Student: What is the target?

Tutor: A polyhydroxyalkanoic acid system protein from Rosistilla, or possibly one domain of it.

Student: Here is its sequence: MPKVNSQVTNTLGKEKAKEKLDYMAERMERDYGDKVKNMQRVWEEDTLTISFEAMGFKIKSLLSVSEDVVDVESQLPLAAMPFKGMVQTRMVDTLQKMLS

And the starting binder, a 94-residue minibinder: SEELEMVLEEYKKYTDEDKKILLDEMRKVKFPNAKRIIELVKELLDGEITEEEYKELDKLTEKAPEEFKKAVFNAFDKINKRIKKRNGKKKKKN

Backbone model:
């Protein structure tokens, strides 16, 4: 499955950023339940893995948190890859606001 | 590129009606570059798109308004439900 990589500046430090990402994942489960199915989130050290079904696609993202950046690796289905820029822009904008 | 080759192979699963659904949803939204995006997607679905056009499509859609992004996502939702029904005919479910 093809991968799309993004990086977002983190001004909050590792621990605070992890708290905000966990809160974001919890809100996605709560607020978008009718649009997002089978959402799971798993922490492994400083990496958050989020997987869910939306738009009829299975989507998986790994967010690796560091003191100065958050690295995002998203796995998109092949049919969505020509439009990956639309997905990346929305995600990056959301993360940028959260981590500032 | 390998990505484009895999993408083109994936779109071979689309029927003419699936392709029409995607194009029709995109046509609902008017904005600068909409005509160019639709042209590029037609080339993509027909397997005629070049590597340079593929890169152009990504850049243009990155800047598309939110309404257009929603239209594309809605189209994929419809298409994927149709594909799921075709592939699940032995199970008769969702």
């Amino acid at each position: 499955m093809p991968k799309v990589n993004s990086q977002v500046t983190n001004t909050l430090g590792k621990e605070k950023a992890k708290e905000k990402l966990d809160y974001m994942a919890e809100r996605m489960e709560r607020d978008y339940g009718d649009k997002v199915k089978n959402m799971q989130r798993v922490w492994e050290e400083d990496t958050l893995t989020i997987s869910f079904e939306a738009m009829g696609f299975k989507i998986k993202s790994l967010l690796s948190v560091s003191e100065d950046v958050v690295d995002v690796e998203s796995q998109l289905p092949l049919a969505a890859m020509p439009f990956k820029g639309m997905v990346q822009t929305r995600m990056v904008d959301t993360l940028q606001k959260m981590l500032s | 590129s390998e990505e484009l080759e895999m993408v083109l192979e994936e779109y071979k699963k689309y029927t003419d009606e699936d392709k029409k659904i995607l194009l029709d949803e995109m046509r609902k939204v008017k904005f600068p570059n909409a005509k160019r995006i639709i042209e590029l997607v037609k080339e993509l679905l027909d397997g005629e798109i070049t590597e340079e056009e593929y890169k152009e499509l990504d850049k243009l859609t990155e800047k598309a308004p939110e309404e257009f992004k929603k239209a594309v996502f809605n189209a994929f939702d419809k298409i994927n439900k149709r594909i799921k029904k075709r592939n699940g005919k032995k199970k008769k479910k969702n």

Where does it sit?

Tutor: On the target's largely hydrophobic, helical stretch from L78 to R90, and on the neighboring M55, G56 and F57. All structures and binding outcomes here are computed, not measured.

Student: Each round edits the template, the best binder so far. Round one is E10I+Y54W. Binder E10 touches target L78 and A79, and binder Y54 touches target P82. Improvement or regression?

Tutor: A predicted regression. Both keep their partners and W54 adds target M81, so the contacts don't explain it.

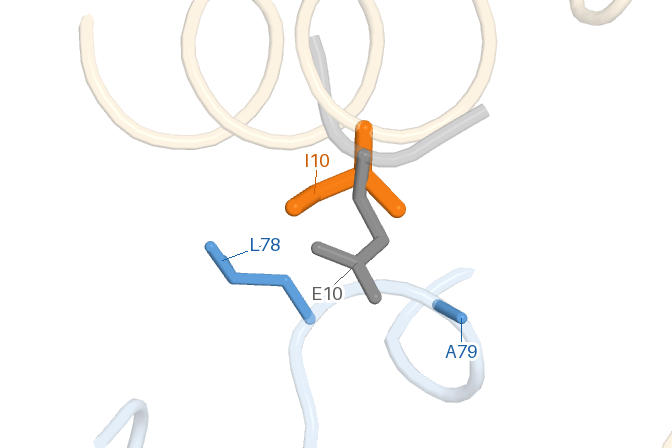
E10I beside target L78 and A79, with the old side chain gray, the new one orange and target residues blue. Each close-up shows one of several predicted models, with close polar atoms joined by dashes; the text counts only contacts that most of the models share.

Student: F73I replaces a ring lying against target M55, M86 and V87. Does it outperform the template?

Tutor: No, it is predicted to underperform. The pose changes, putting I73 against target P2 and K84. Isoleucine may be too small to anchor the original arrangement.

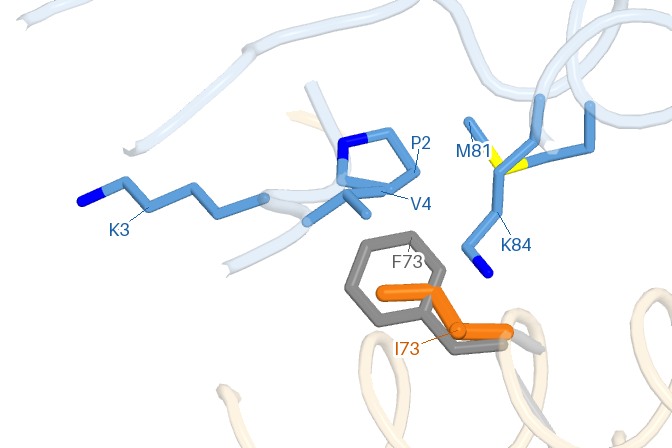
F73I near target P2 and K84, with the old binder laid onto the new pose.

Student: E3 touches target M81 and forms a salt bridge with target K84. Is E3Y beneficial?

Tutor: No, it is predicted to be detrimental, and no reliable pose emerges. Losing the charge pairing is a plausible cause.

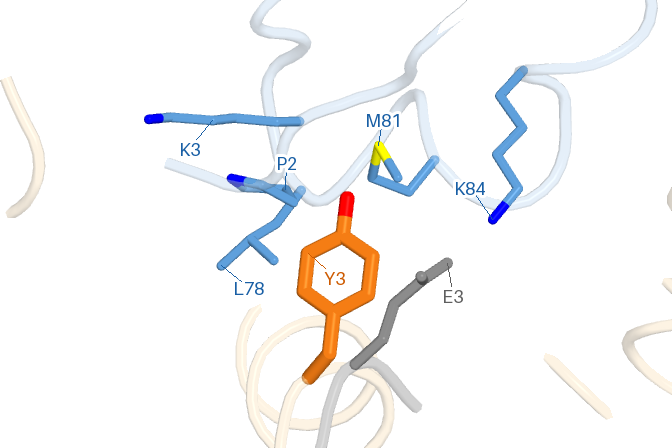
E3Y near target M81 and K84, with the variant laid onto the earlier pose.

Student: Next is E62K+K70F. E62 rests on target G85, and K70 grazes target R90. Keep or drop?

Tutor: Keep it; predicted binding improves, making this the template. K62 stays on G85, while F70 reaches target Y32 and K35, and binder E66 gains a hydrogen bond to Y32. The ring probably extends the interface, though the edits aren't separated here.

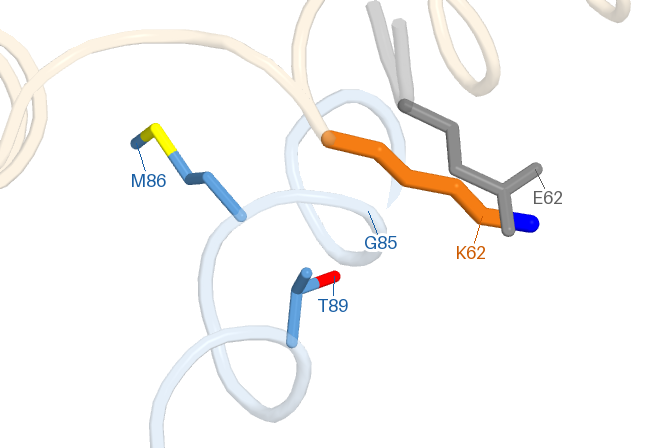
E62K beside target G85, M86 and T89.

Student: In Y11L+F76R, Y11 touches target A79 and hydrogen-bonds to its backbone, while F76 nestles against target M55, A79, A80 and F83. Better or worse?

Tutor: Far worse, by prediction, with no dependable pose. Leucine cannot make that hydrogen bond, and arginine brings charge into a greasy patch; either could be responsible.

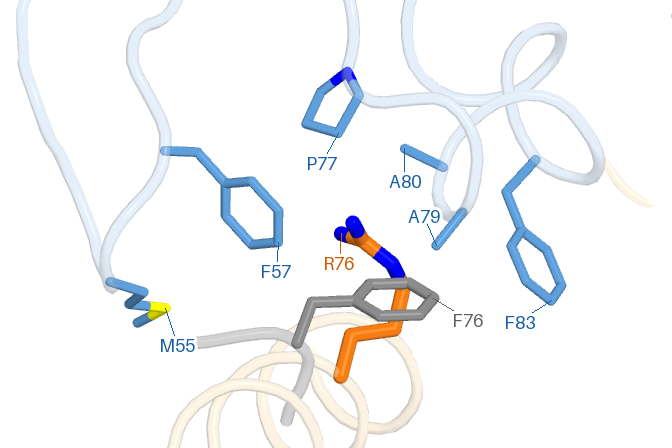
F76R among target M55, A79, A80 and F83.

Student: F76I+D77W changes the same ring, plus an aspartate hydrogen-bonded to target G56's backbone. Does it beat the template?

Tutor: No, it is expected to bind less well. I76 keeps target A79, A80 and F83 but loses M55. W77 covers target A54, M55 and F57 without the hydrogen bond. That new packing apparently fails to repay the losses.

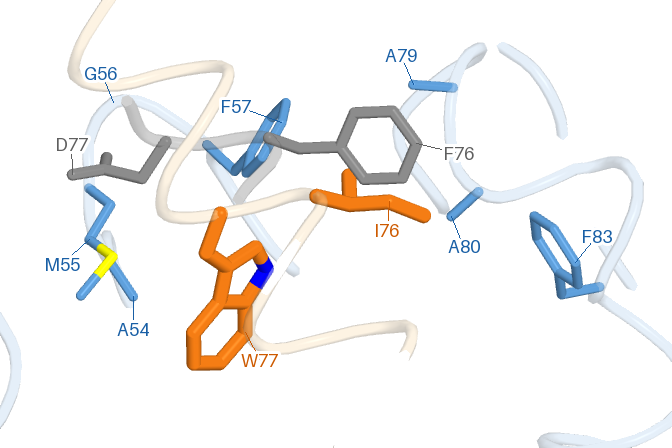
F76I+D77W near target A54, M55, G56 and F83.

Student: What about D58N+F76D? D58 hydrogen-bonds to target G85's backbone, and F76 sits in its hydrophobic patch. Does the pair help?

Tutor: No, it is predicted to be very harmful, leaving no trustworthy pose. Burying a carboxylate at 76 is the likelier problem, but D58N may contribute.

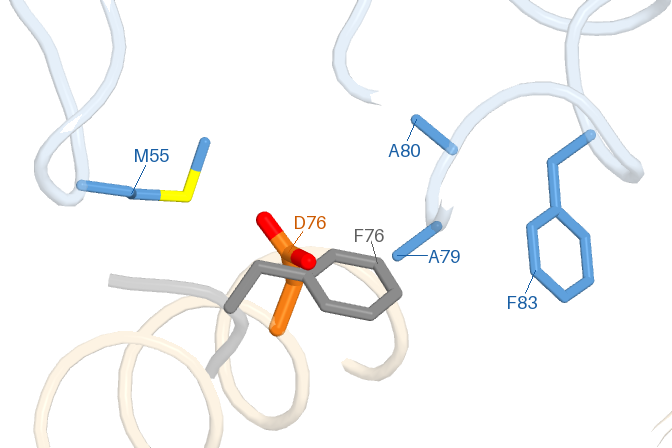
F76D among target M55, A79, A80 and F83.

Student: K69 leans on target M86. Would you keep K69M?

Tutor: Yes; modelled binding improves, and it joins the template. M69 touches target M86, V87 and R90, and binder F73 regains its contact with V87. Methionine offers similar reach without a positive charge, which probably suits nonpolar neighbors and a nearby arginine.

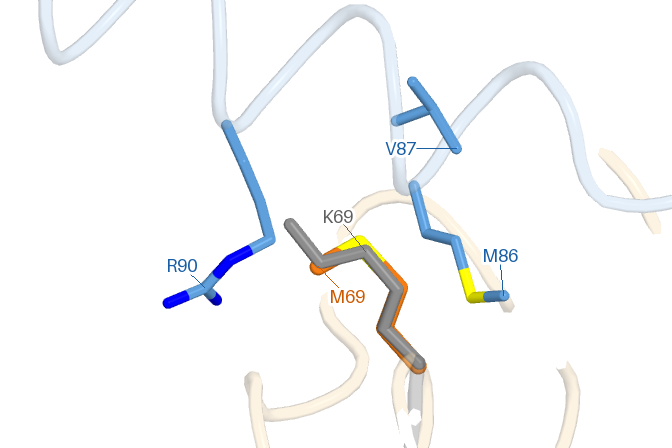
K69M beside target M86, V87 and R90.

Student: D77 now touches target M55 as well as bonding to target G56. Is D77H a step forward or back?

Tutor: Back, in the prediction. H77 keeps M55 but loses the hydrogen bond, as tryptophan did, suggesting that this backbone link matters.

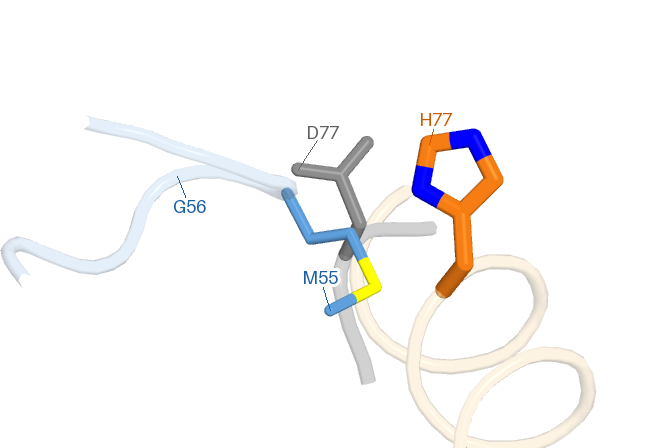
D77H beside target M55 and G56.

Student: F76A trims the ring that meets target M55, A79, A80 and F83. Does it do better than the template?

Tutor: No, predicted binding is far weaker. A76 only brushes M55. This lone edit suggests the ring's hydrophobic bulk is central, consistent with the earlier replacements here.

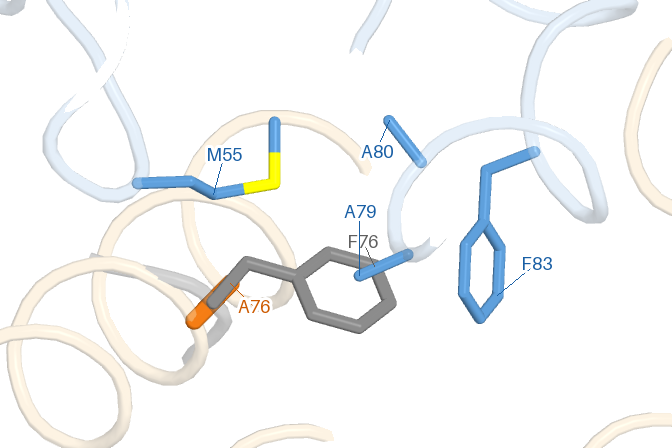
F76A among target M55, A79, A80 and F83.

Student: In E10D+P65I, E10 lies on target L78 and A79, and P65, in a loop, skims target R90. Is that useful?

Tutor: No, it is computed to be strongly detrimental, and the pose is uncertain. Aspartate may be too short, or proline may shape the binder's loop; this round can't distinguish them.

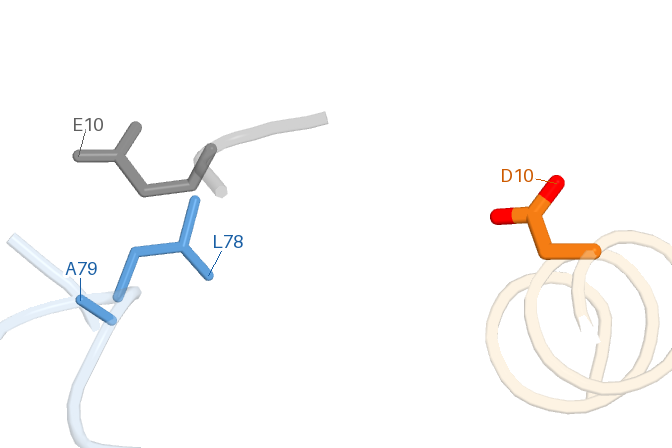
E10D near target L78 and A79, with the variant laid onto the earlier pose.

Student: Then L57D+F70M. Binder L57 hardly reaches target P82, and F70 rests on target Y32 and K35. Keep or drop?

Tutor: Drop it; predicted binding suffers. D57 remains marginal, M70 finds no stable partner, and binder E66 loses its bond to Y32. The missing ring may matter, but so may the new charge.

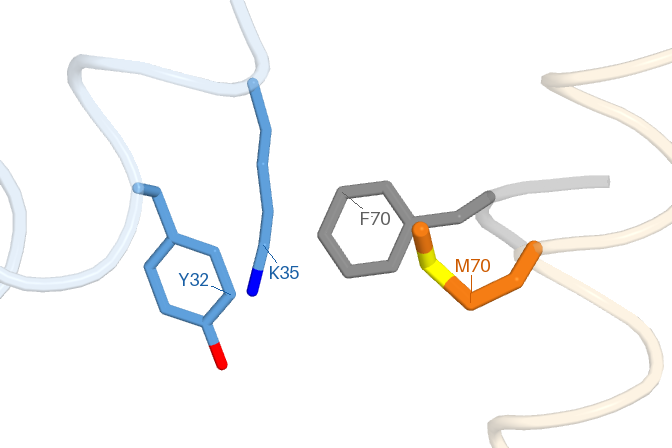
F70M near target Y32 and K35.

Student: For F68E+F73W, F68 touches target F83 and M86, and F73 touches target M55 and V87. Improvement or regression?

Tutor: Neither; it is predicted to perform on par, so the template stays. E68 keeps only M86 and W73 only M55, while binder T61 and K62 gain backbone hydrogen bonds to the target. Another aromatic seems tolerable at 73, although the edits could offset each other.

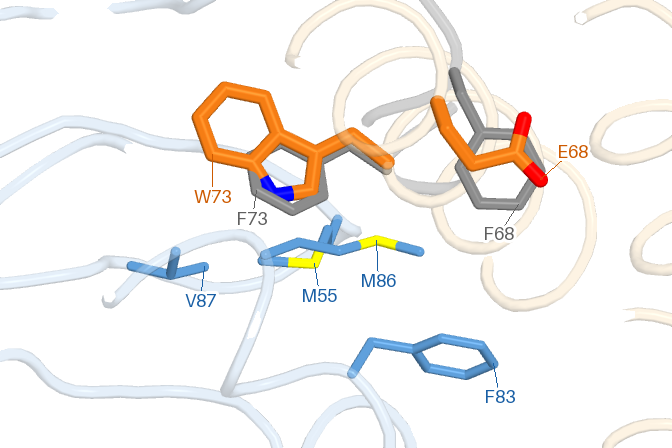
F68E+F73W near target M55, F83, M86 and V87.

Student: F70S alone removes the ring from target Y32 and K35. Does it outperform the template?

Tutor: No, it underperforms in the prediction. S70 makes no lasting contact, and binder E66 again loses its bond to Y32. This isolates position 70 and supports a role for phenylalanine there.

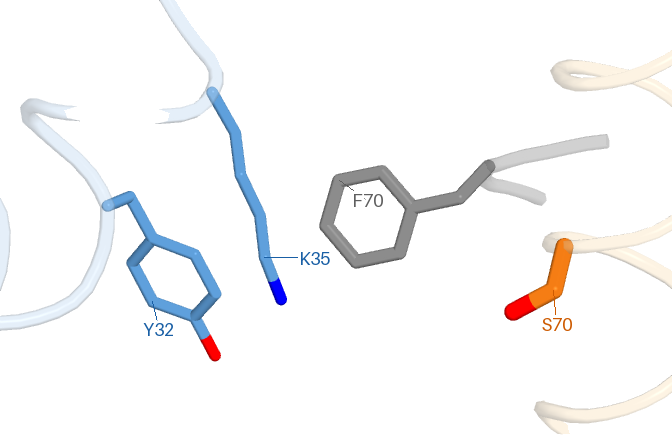
F70S near target Y32 and K35.

Student: In Y14P+L57E, binder Y14 and L57 only graze target A79 and P82, respectively. Is the pair beneficial?

Tutor: No, predicted binding falls sharply, with no credible pose. Such faint contacts don't explain that. Proline in the loop or charge at 57 might disturb the binder's own fold.

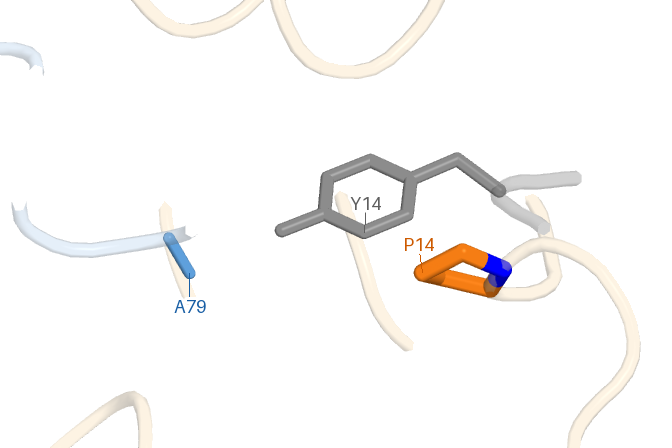
Y14P near target A79.

Student: With M6G+V72Y, M6 lies against target L78, and V72 against target F83 and M86. Would you keep it?

Tutor: Drop it; expected binding suffers badly. G6 nearly loses L78, while Y72 retains valine's partners. Glycine may loosen the binder's first helix, or tyrosine may crowd the interface.

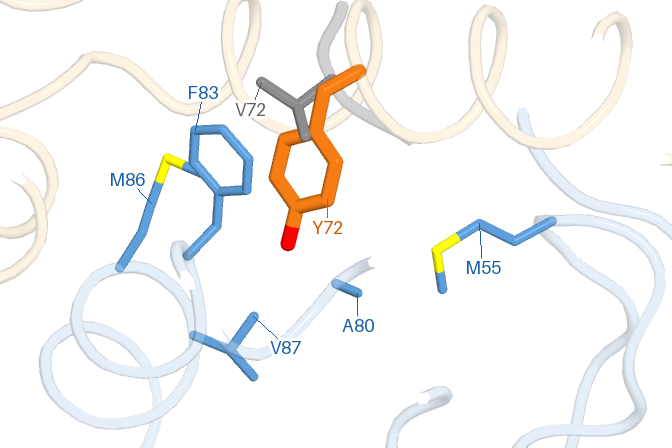
V72Y near target M55, F83 and M86.

Student: F68M replaces the ring touching target F83 and M86. Better or worse?

Tutor: Neither; predicted binding is about level, and the template stands. M68 holds only M86, as glutamate did, so a ring seems dispensable here.

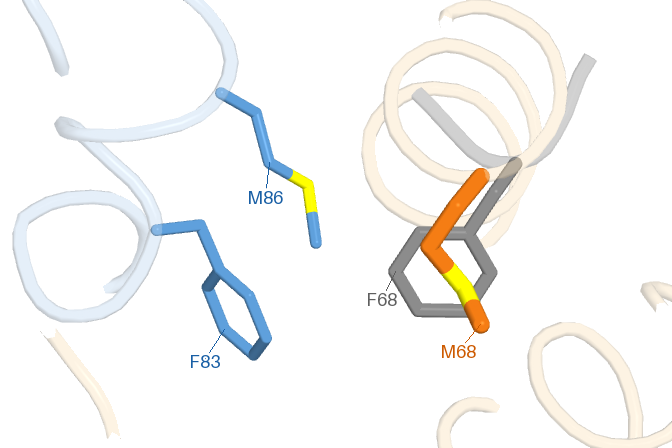
F68M beside target F83 and M86.

Student: In T61I+N80K, T61 lightly touches target P82, F83, G85 and M86. N80 rests on target G56 and hydrogen-bonds to its backbone. Does this outperform the template?

Tutor: Yes, it is predicted to, and both edits are kept. I61 settles against target F83, G85 and M86, while K80 preserves the G56 contacts and adds target F57. Both plausibly improve nonpolar packing, so neither gets sole credit.

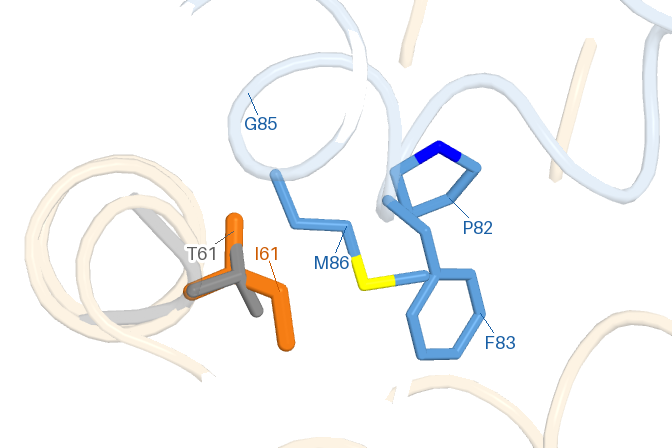
T61I beside target P82, F83, G85 and M86.

Student: Which design is best overall?

Tutor: That one, carrying T61I+E62K+K69M+K70F+N80K. Its modelled interface is confident, and its predicted binding is far better than the starting binder's.

Its sequence is: SEELEMVLEEYKKYTDEDKKILLDEMRKVKFPNAKRIIELVKELLDGEITEEEYKELDKLIKKAPEEFMFAVFNAFDKIKKRIKKRNGKKKKKN

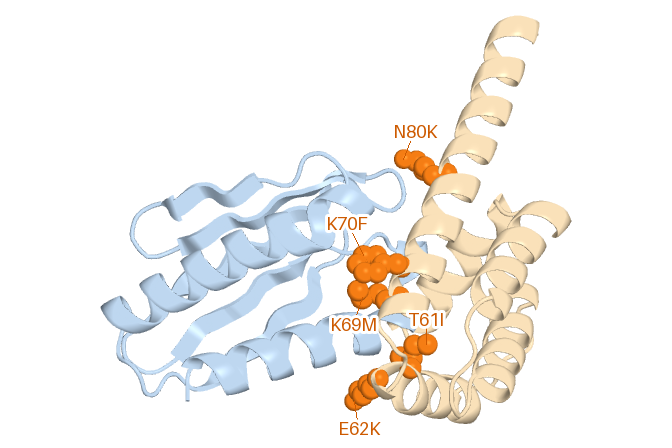
The final complex, with the target pale blue, the binder pale orange and side chains that differ from the start as orange spheres.

Student: So what does this target want from a binder?

Tutor: The predictions favor a hydrophobic core centered on the binder's fifth helix: F76 against target M55, A79, A80 and F83, an aromatic at 73 beside target M55, and methionine at 69 over target M86 and V87. F70 extends that surface to target Y32 and K35. Binder I61 with K80 is favored as a pair, while binder position 68 is forgiving.

At the rim, they favor keeping binder E3 paired with target K84, and binder D77 bonded to target G56's backbone. They argue against small or charged residues at binder position 76, giving up the ring at 70 or 73, and putting a ring at 3 or 77. On weaker evidence from paired edits, they also discourage acids at binder position 57, glycine in its first helix, and adding or removing prolines in its loops.